Nanobody design against an ArsR family transcriptional regulator from Ralstonia syzygii

Target, the ArsR family regulator: MPENLRAARLCHDHLAGQLGTDVSARLLERGWIVRHDDAHTAYDVTAAGERAFAVIGIDVTALRGARRRFAYGCMDWSERRPHLAGALGAALAERCLALGWLARQKHSRALTLTDAGVAGLRAWLVSE

Starting nanobody, numbered sequentially along the chain: EVQLVESGGGLVQAGGSLRLSCVASGITLGNIMMAWYRQPPGNERDWVATIFRGVIDYADSVKGRFTVSRDNAKNTLYLQMNSLEPEDTATYYCWDPRREIWGQGTLVTVSS

A model of the two together, with the target as the first chain:
């Protein structure tokens, strides 16, 4: 797989690659999402997670009411780690694009992490 | 309805200082995420700084010269700009990323 696709890409409508799997791991580490079962095939969002997602304009309650699966781990074939999928994963990818944190590359599913995105993710997801 | 109104721009000589204000209405700033952007004449908007709670990050080009602060009593976000250079000439915008709302902008012109 080309390095730019491995670093960050869209898998359908959610974040994949090194970035997508790192973000998913950090969401779990922060306790904003939690595993619903031992098989790790479904996630739920904690009260702290709902407040955190709202910071970037994600309405978790609305997503729970959507027709598609809410949130689950999708195995990333290049990283061999899960990335966040479902309605929540799609909302996160869309918000990162809308915020200008990620930018699409021409004629590719590859994504660029912008300087604003490094700063935004640090402030939102990484910092206490 | 949420509105953001920037002010404090003007003409300043290189090496000078300006403080920009962004007054919010229809929303309490509190600890929400906010950002400053600038658009140099004939160019695209460039990210300047982001503030969320107590975390502030700056673009490399302004780090050490610009300072972001907020005054919740006045519901106002500030950008203190020191050691201004002609390359800082731009229209400056504050931005609410959650609501995707921009202010109208305030022009800063730095003469050599």
């Amino acid at each position: 797989m080309p390095e730019n696709l491995r670093a960050a890409r869209l898998c359908h409508d959610h974040l994949a690659g090194q970035l997508g799997t790192d973000v998913s791991a950090r969401l779990l580490e922060r306790g904003w999402i939690v595993r619903h079962d031992d098989a790790h095939t479904a996630y739920d969002v904690t009260a702290a997670g709902e407040r955190a997602f709202a910071v970037i304009g994600i309405d978790v309650t609305a997503l729970r009411g959507a027709r598609r699966r809410f949130a689950y781990g999708c195995m990333d074939w290049s990283e061999r780690r899960p990335h966040l999928a479902g309605a929540l994963g799609a909302a996160l990818a869309e918000r990162c694009l809308a915020l200008g944190w990620l930018a699409r590359q021409k004629h590719s599913r590859a994504l660029t992490l912008t300087d604003a995105g490094v700063a935004g993710l640090r402030a939102w997801l990484v910092s206490e | 309805e949420v509105q953001l109104v920037e002010s404090g721009g003007g003409l300043v000589q290189a090496g000078g200082s300006l403080r920009l204000s962004c007054v919010a209405s229809g929303i309490t700033l509190g600890n929400i995420m906010m950002a400053w952007y600038r658009q140099p004449p004939g160019n695209e908007r460039d990210w300047v700084a982001t503030i969320f709670r107590g975390v502030i990050d700056y673009a490399d080009s302004v780090k050490g010269r610009f300072t972001v602060s907020r005054d919740n009593a006045k519901n106002t976000l500030y950008l203190q700009m020191n050691s201004l250079e002609p390359e800082d000439t731009a229209t400056y915008y504050c931005w609410d990323p959650r609501r995707e709302i921009w202010g109208q902008g305030t022009l800063v012109t730095v003469s050599s």

All structures and effects on binding described here come from computed models of the complex and were not measured.

Design 1. Q: What does Phe52Leu, in the binder's CDR2, do to the starting design? A: Predicted binding is much weaker. Phe52 rests against target Val55, Ala123 and Trp124, and with leucine the complex has no reliable arrangement. Leucine is still hydrophobic, so this patch probably needs the size or flat face of the ring. The starting design remains the running best.

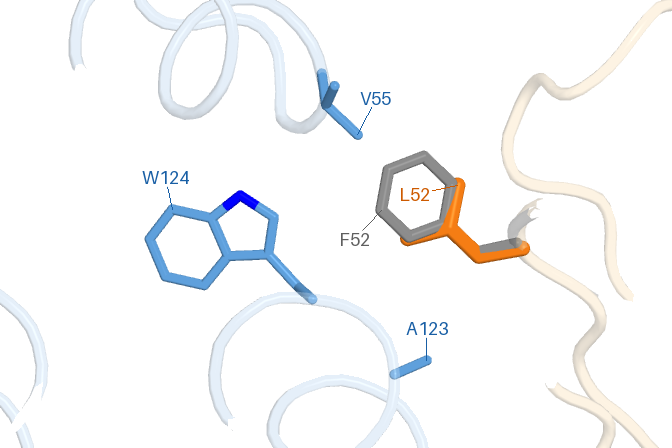
Phe52Leu is shown with the old side chain in gray, the new one in orange, and target Val55, Ala123 and Trp124 in blue. Throughout, dashed lines are the polar contacts of just the one model drawn; the text counts only contacts that most of the models share.

Design 2. Q: How does Met33Trp in CDR1 compare with the running best? A: It underperforms badly in silico. Met33 lies against target Trp101 and Trp124, whereas the variant cannot be placed on the target with confidence. A rigid double ring may not fit where a slender, flexible chain does.

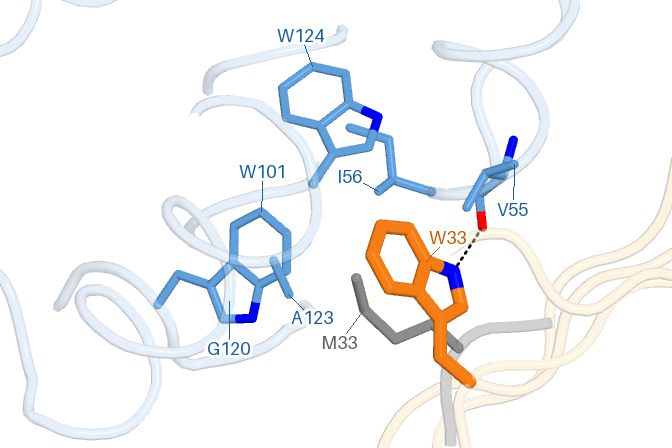
Met33Trp appears among target residues including Val55, Trp101 and Trp124.

Design 3. Q: What follows from Asp57Val in CDR2? A: The predicted effect is strongly negative. The binder's Asp57 touches target Ala119 and Arg122 and forms a salt bridge with the latter. Valine cannot pair with a positive charge, which may be why no dependable complex emerges.

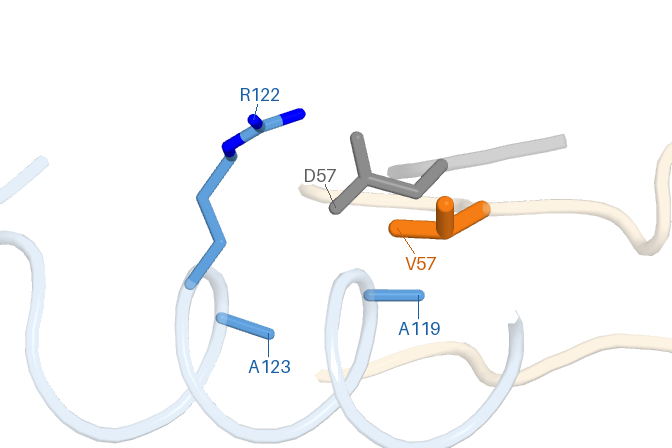
Asp57Val is drawn beside target Ala119, Arg122 and Ala123.

Design 4. Q: How does the binder fare with Trp95Asp in CDR3? A: It is expected to be a far weaker binder. Trp95 has no consistent contact with the target in the running best, so the contacts do not explain why the variant's placement becomes uncertain. Possibly the large ring supports the shape of CDR3 in a way that a small acid cannot.

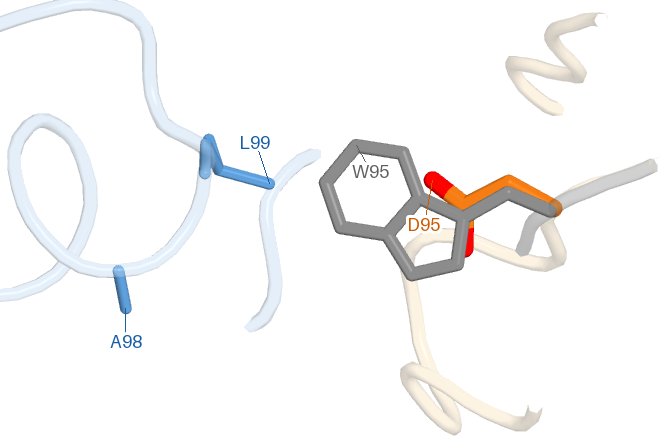
Trp95Asp is overlaid on the earlier design's pose, near target Ala98 and Leu99.

Design 5. Q: What is the effect of Met33Tyr in CDR1? A: The change is predicted to be very damaging. Methionine's contacts with target Trp101 and Trp124 give way to an ill-defined complex. Tyrosine is smaller than tryptophan but also rigid, suggesting that this spot does not readily accommodate a ring, despite its aromatic neighbors.

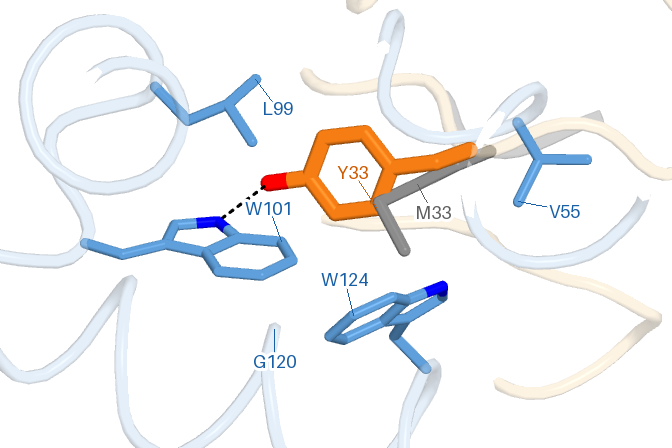
Met33Tyr is shown with target Val55, Leu99, Trp101, Gly120 and Trp124.

Design 6. Q: What about an aliphatic side chain at the same position, Met33Leu? A: Predicted binding is far weaker. Leucine is close to methionine in size and hydrophobicity, yet no trustworthy fit against target Trp101 and Trp124 is found. Shape is the likely issue, since leucine branches where methionine continues as a thin chain.

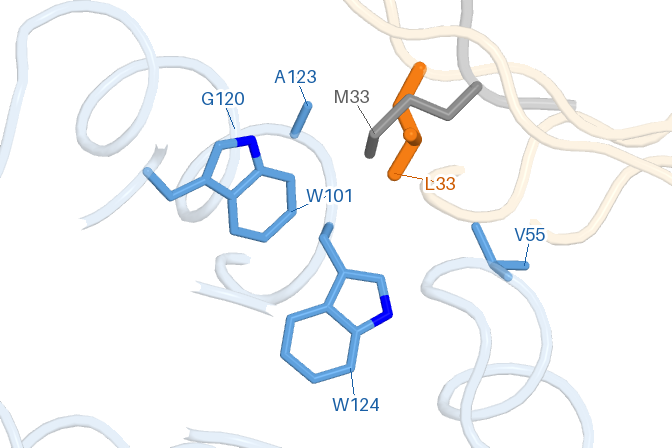
Met33Leu is pictured near target Val55, Trp101, Gly120, Ala123 and Trp124.

Design 7. Q: What does Val55Thr do in the binder's CDR2? A: It has a large negative predicted effect. The binder's Val55 leans on target Ala123, while the threonine variant has no settled position on the target. Threonine keeps the shape but trades a methyl for a hydroxyl, so this contact probably needs to stay nonpolar.

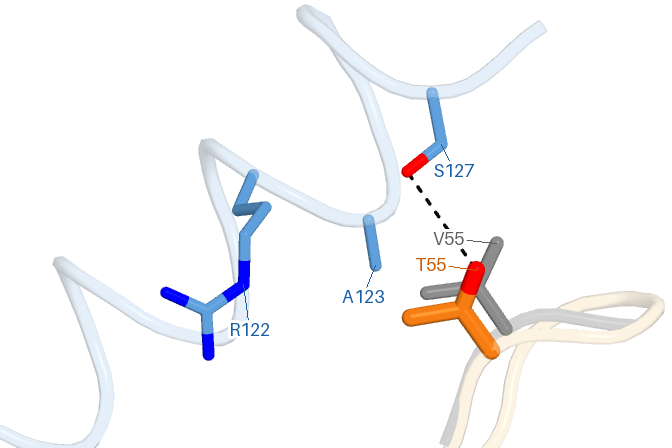
The binder's Val55Thr is seen with target Arg122, Ala123 and Ser127.

Design 8. Q: How does Glu100Asp in CDR3 turn out? A: This design greatly underperforms the running best in silico. Glu100 makes a salt bridge with target Arg95, and with aspartate the binding arrangement is uncertain. The charge is unchanged but the chain is one carbon shorter, perhaps too short to reach the arginine.

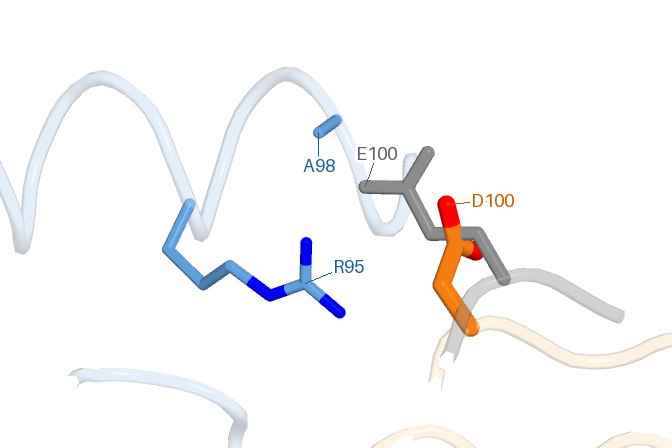
Glu100Asp is displayed alongside target Arg95 and Ala98.

Design 9. Q: What happens with Val55Leu in the binder's CDR2? A: A much weaker binder is expected. Valine's contact with target Ala123 has no reliable counterpart in the leucine model. Taken with the threonine result, this suggests that the position needs a compact side chain as well as a nonpolar one.

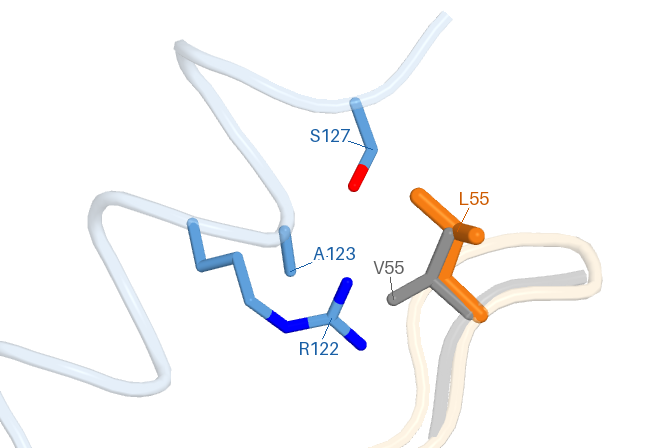
The binder's Val55Leu is superimposed on the earlier design's pose, with target Arg122, Ala123 and Ser127.

Design 10. Q: How does Arg98His in CDR3 affect the design? A: It is predicted to be severely damaging. Arg98 runs along target Ala54 and Val55 and donates a hydrogen bond to the Ala54 backbone, but the histidine variant finds no convincing fit. Histidine is shorter, stiffer and mostly uncharged, so lost reach or lost charge could be responsible.

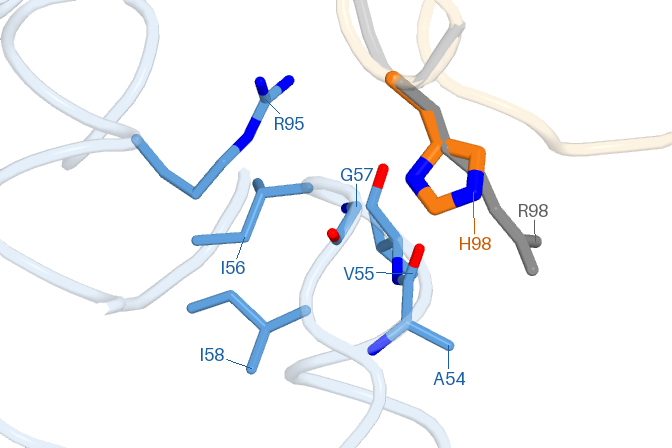
Arg98His is laid onto the earlier design's pose, near target residues including Ala54, Val55 and Arg95.

Design 11. Q: What comes of Asp57His in CDR2? A: Predicted binding is much weaker. Aspartate sits against target Ala119 and pairs with target Arg122, while histidine leaves the complex poorly determined. As with valine, the missing negative charge is the likely cause, and polarity alone appears to be no substitute.

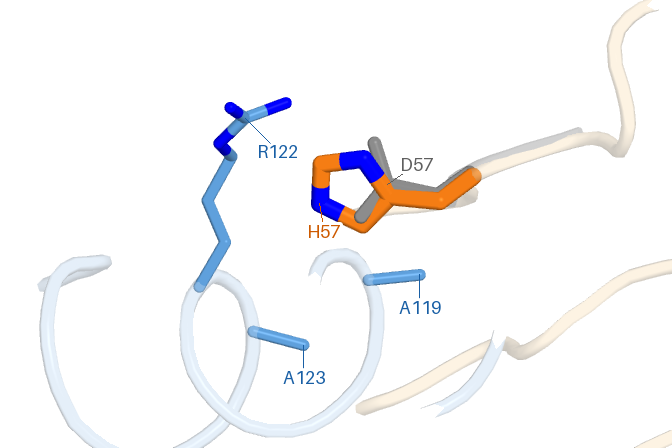
Asp57His is shown next to target Ala119, Arg122 and Ala123.

Design 12. Q: Where does Phe52Ser in CDR2 leave the binder? A: It underperforms by a wide margin in silico. No credible interface replaces the one in which the ring covers target Val55, Ala123 and Trp124. Small, polar serine presumably leaves that hydrophobic surface unfilled, in keeping with the leucine result here.

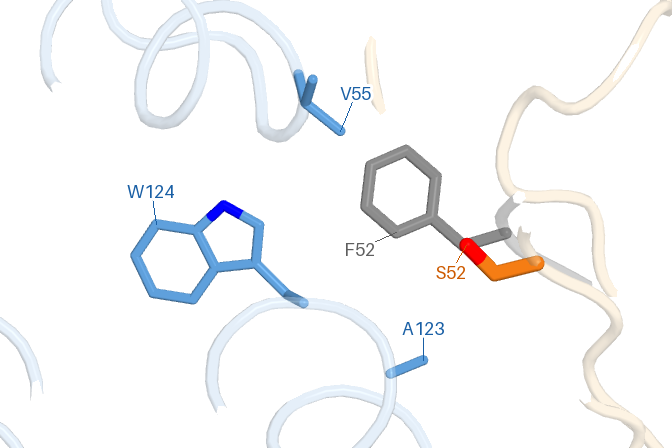
Phe52Ser is drawn with target Val55, Ala123 and Trp124.

Design 13. Q: What is the result of Arg98Leu in CDR3? A: The predicted effect is sharply negative. Arginine engages target Ala54 and Val55, but with leucine the binder's placement is unreliable. Although those neighbors are nonpolar, hydrophobicity seems insufficient: leucine, like histidine, lacks a long, flexible chain with a charged tip.

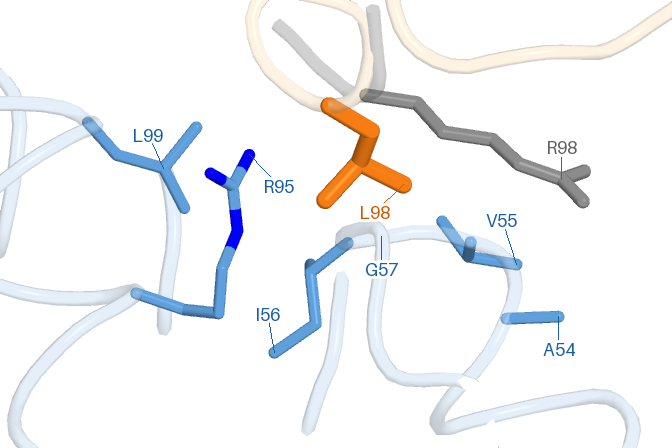
Arg98Leu is set on the earlier design's pose, among target residues including Ala54, Val55, Arg95 and Leu99.

Design 14. Q: How does Asp57Glu in CDR2 compare with the running best? A: Predicted binding is stronger. Glutamate keeps the same contacts with target Ala119 and Arg122, including the salt bridge, so no new partner accounts for the gain. It retains the charge that valine and histidine remove, and its extra carbon may let it meet the arginine more comfortably. This design becomes the running best.

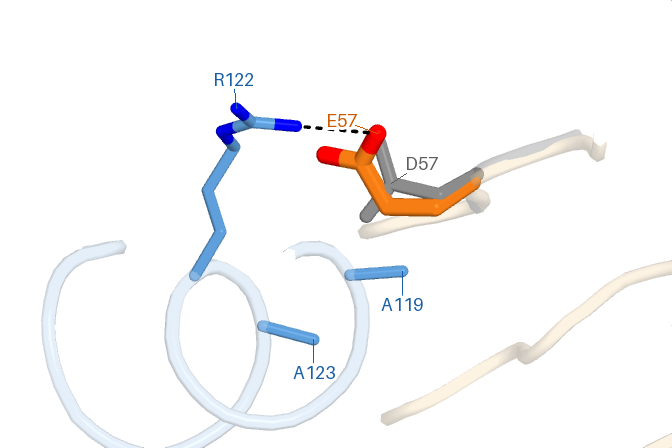
Asp57Glu is pictured beside target Ala119, Arg122 and Ala123.

Design 15. Q: With Glu57 in place, what does Met33Leu in CDR1 do? A: It is predicted to be highly damaging. In the running best, Met33 touches target Val55 as well as Trp101 and Trp124, and leucine again yields no dependable complex. The apparent preference for an unbranched chain holds in both backgrounds, and Met33 stays.

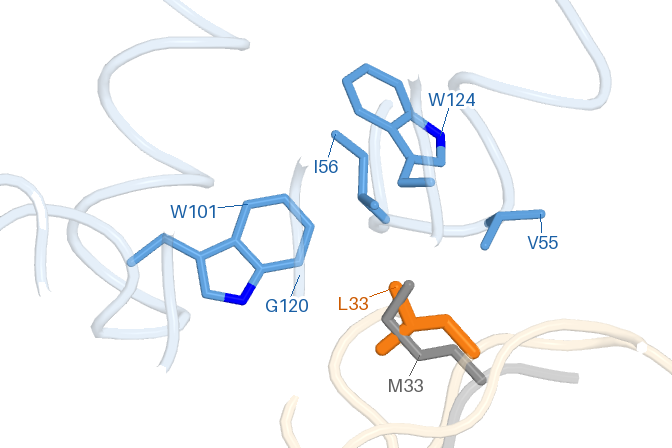
Met33Leu appears with target Val55, Ile56, Trp101, Gly120 and Trp124.

Design 16. Q: What effect does Gly54Arg in the binder's CDR2 have? A: The predicted effect is positive. Neither glycine nor arginine makes a lasting contact with the target, so the contacts leave this result unexplained. An influence on loop shape or overall charge is possible but speculative. The running best now carries Gly54Arg/Asp57Glu.

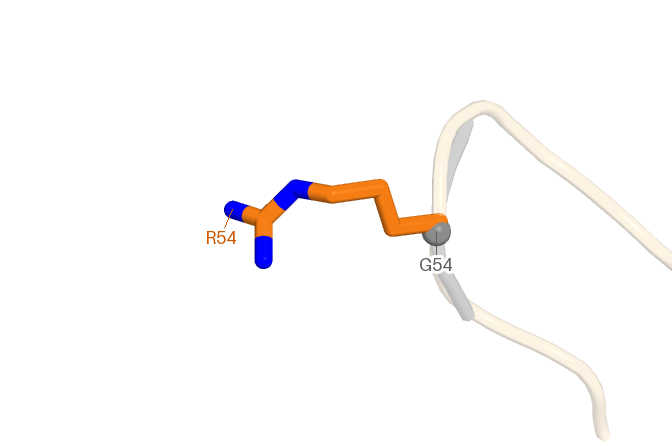
Gly54Arg is shown with no target residue close enough to be drawn.

Design 17. Q: How does the design fare with Arg98Lys in CDR3? A: It outperforms the running best in silico. Just before this change, Arg98 touches target Ala54 and hydrogen bonds to its backbone. Lysine gives up that bond and lies against both Ala54 and Val55 of the target. The hydrogen bond therefore looks dispensable, and the histidine and leucine results point instead to a long, flexible, positively charged chain. Lys98 joins the running best.

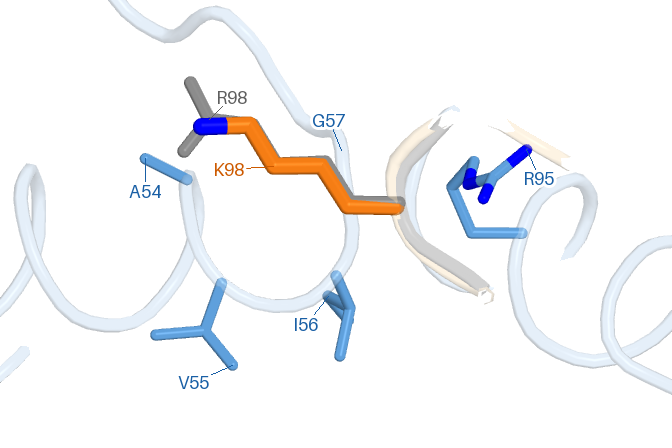
Arg98Lys is seen near target Ala54, Val55, Ile56, Gly57 and Arg95.

Design 18. Q: What follows from Pro97Ser in CDR3? A: The variant is expected to be a much weaker binder. Serine preserves proline's backbone hydrogen bond to target Arg95, but the binder's neighboring Lys98 loses its contact with target Ala54. Proline's ring probably holds the loop in a shape that positions the lysine. The running best keeps Pro97.

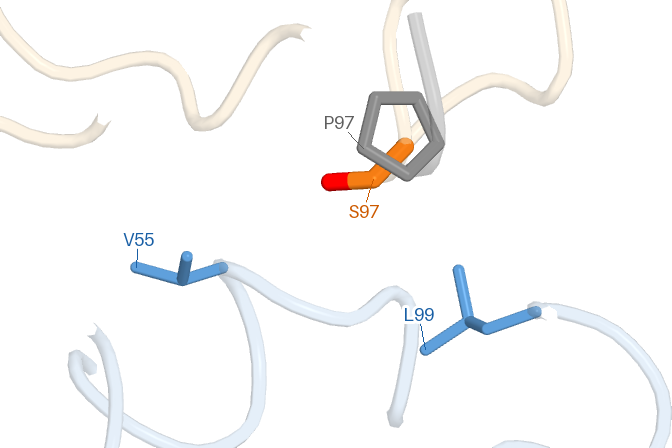
Pro97Ser is displayed with target Val55 and Leu99.

The best design overall is design 17, which carries Gly54Arg/Asp57Glu/Arg98Lys. Its predicted binding is far stronger than that of the starting design, and its interface is modelled with confidence.

Final sequence: EVQLVESGGGLVQAGGSLRLSCVASGITLGNIMMAWYRQPPGNERDWVATIFRRVIEYADSVKGRFTVSRDNAKNTLYLQMNSLEPEDTATYYCWDPKREIWGQGTLVTVSS

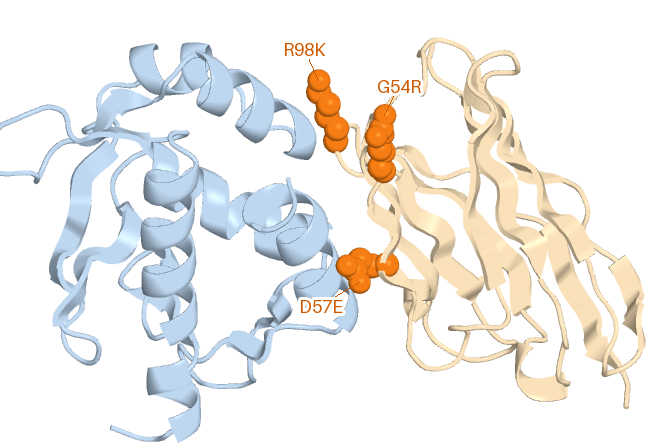
The whole final complex is shown with the target in pale blue, the binder in pale orange, and the side chains of Gly54Arg/Asp57Glu/Arg98Lys as orange spheres.

The predictions favor a binder that closely fits the hydrophobic patch formed by target Val55, Trp101, Ala123 and Trp124. On the binder, that means flexible, unbranched methionine at 33, an aromatic ring at 52 and compact, nonpolar valine at 55. Trp95 is also worth keeping, and in the final model it touches target Leu99. Framework Trp47 lies against target Asp115, Ala116 and Ala119, though no change tests its importance.

Around this patch, the models favor acidic side chains that reach the target's arginines: binder Glu57 for target Arg122, and binder Glu100 for target Arg95. Glutamate is preferred to aspartate at both positions. In CDR3, they favor proline at 97, followed by a long, positively charged side chain against target Ala54 and Val55, with lysine ahead of arginine. Arginine at binder position 54 is predicted to be advantageous without any steady contact.

The predictions argue against rings or branching at 33, smaller nonaromatic side chains at 52, added polarity or bulk at 55, and loss of the negative charge at 57. In CDR3, they disfavor aspartate at 95 or 100, serine at 97, and histidine or leucine at 98. Even conservative changes can carry a large predicted cost here, so the length and shape of a side chain deserve as much attention as its chemical class.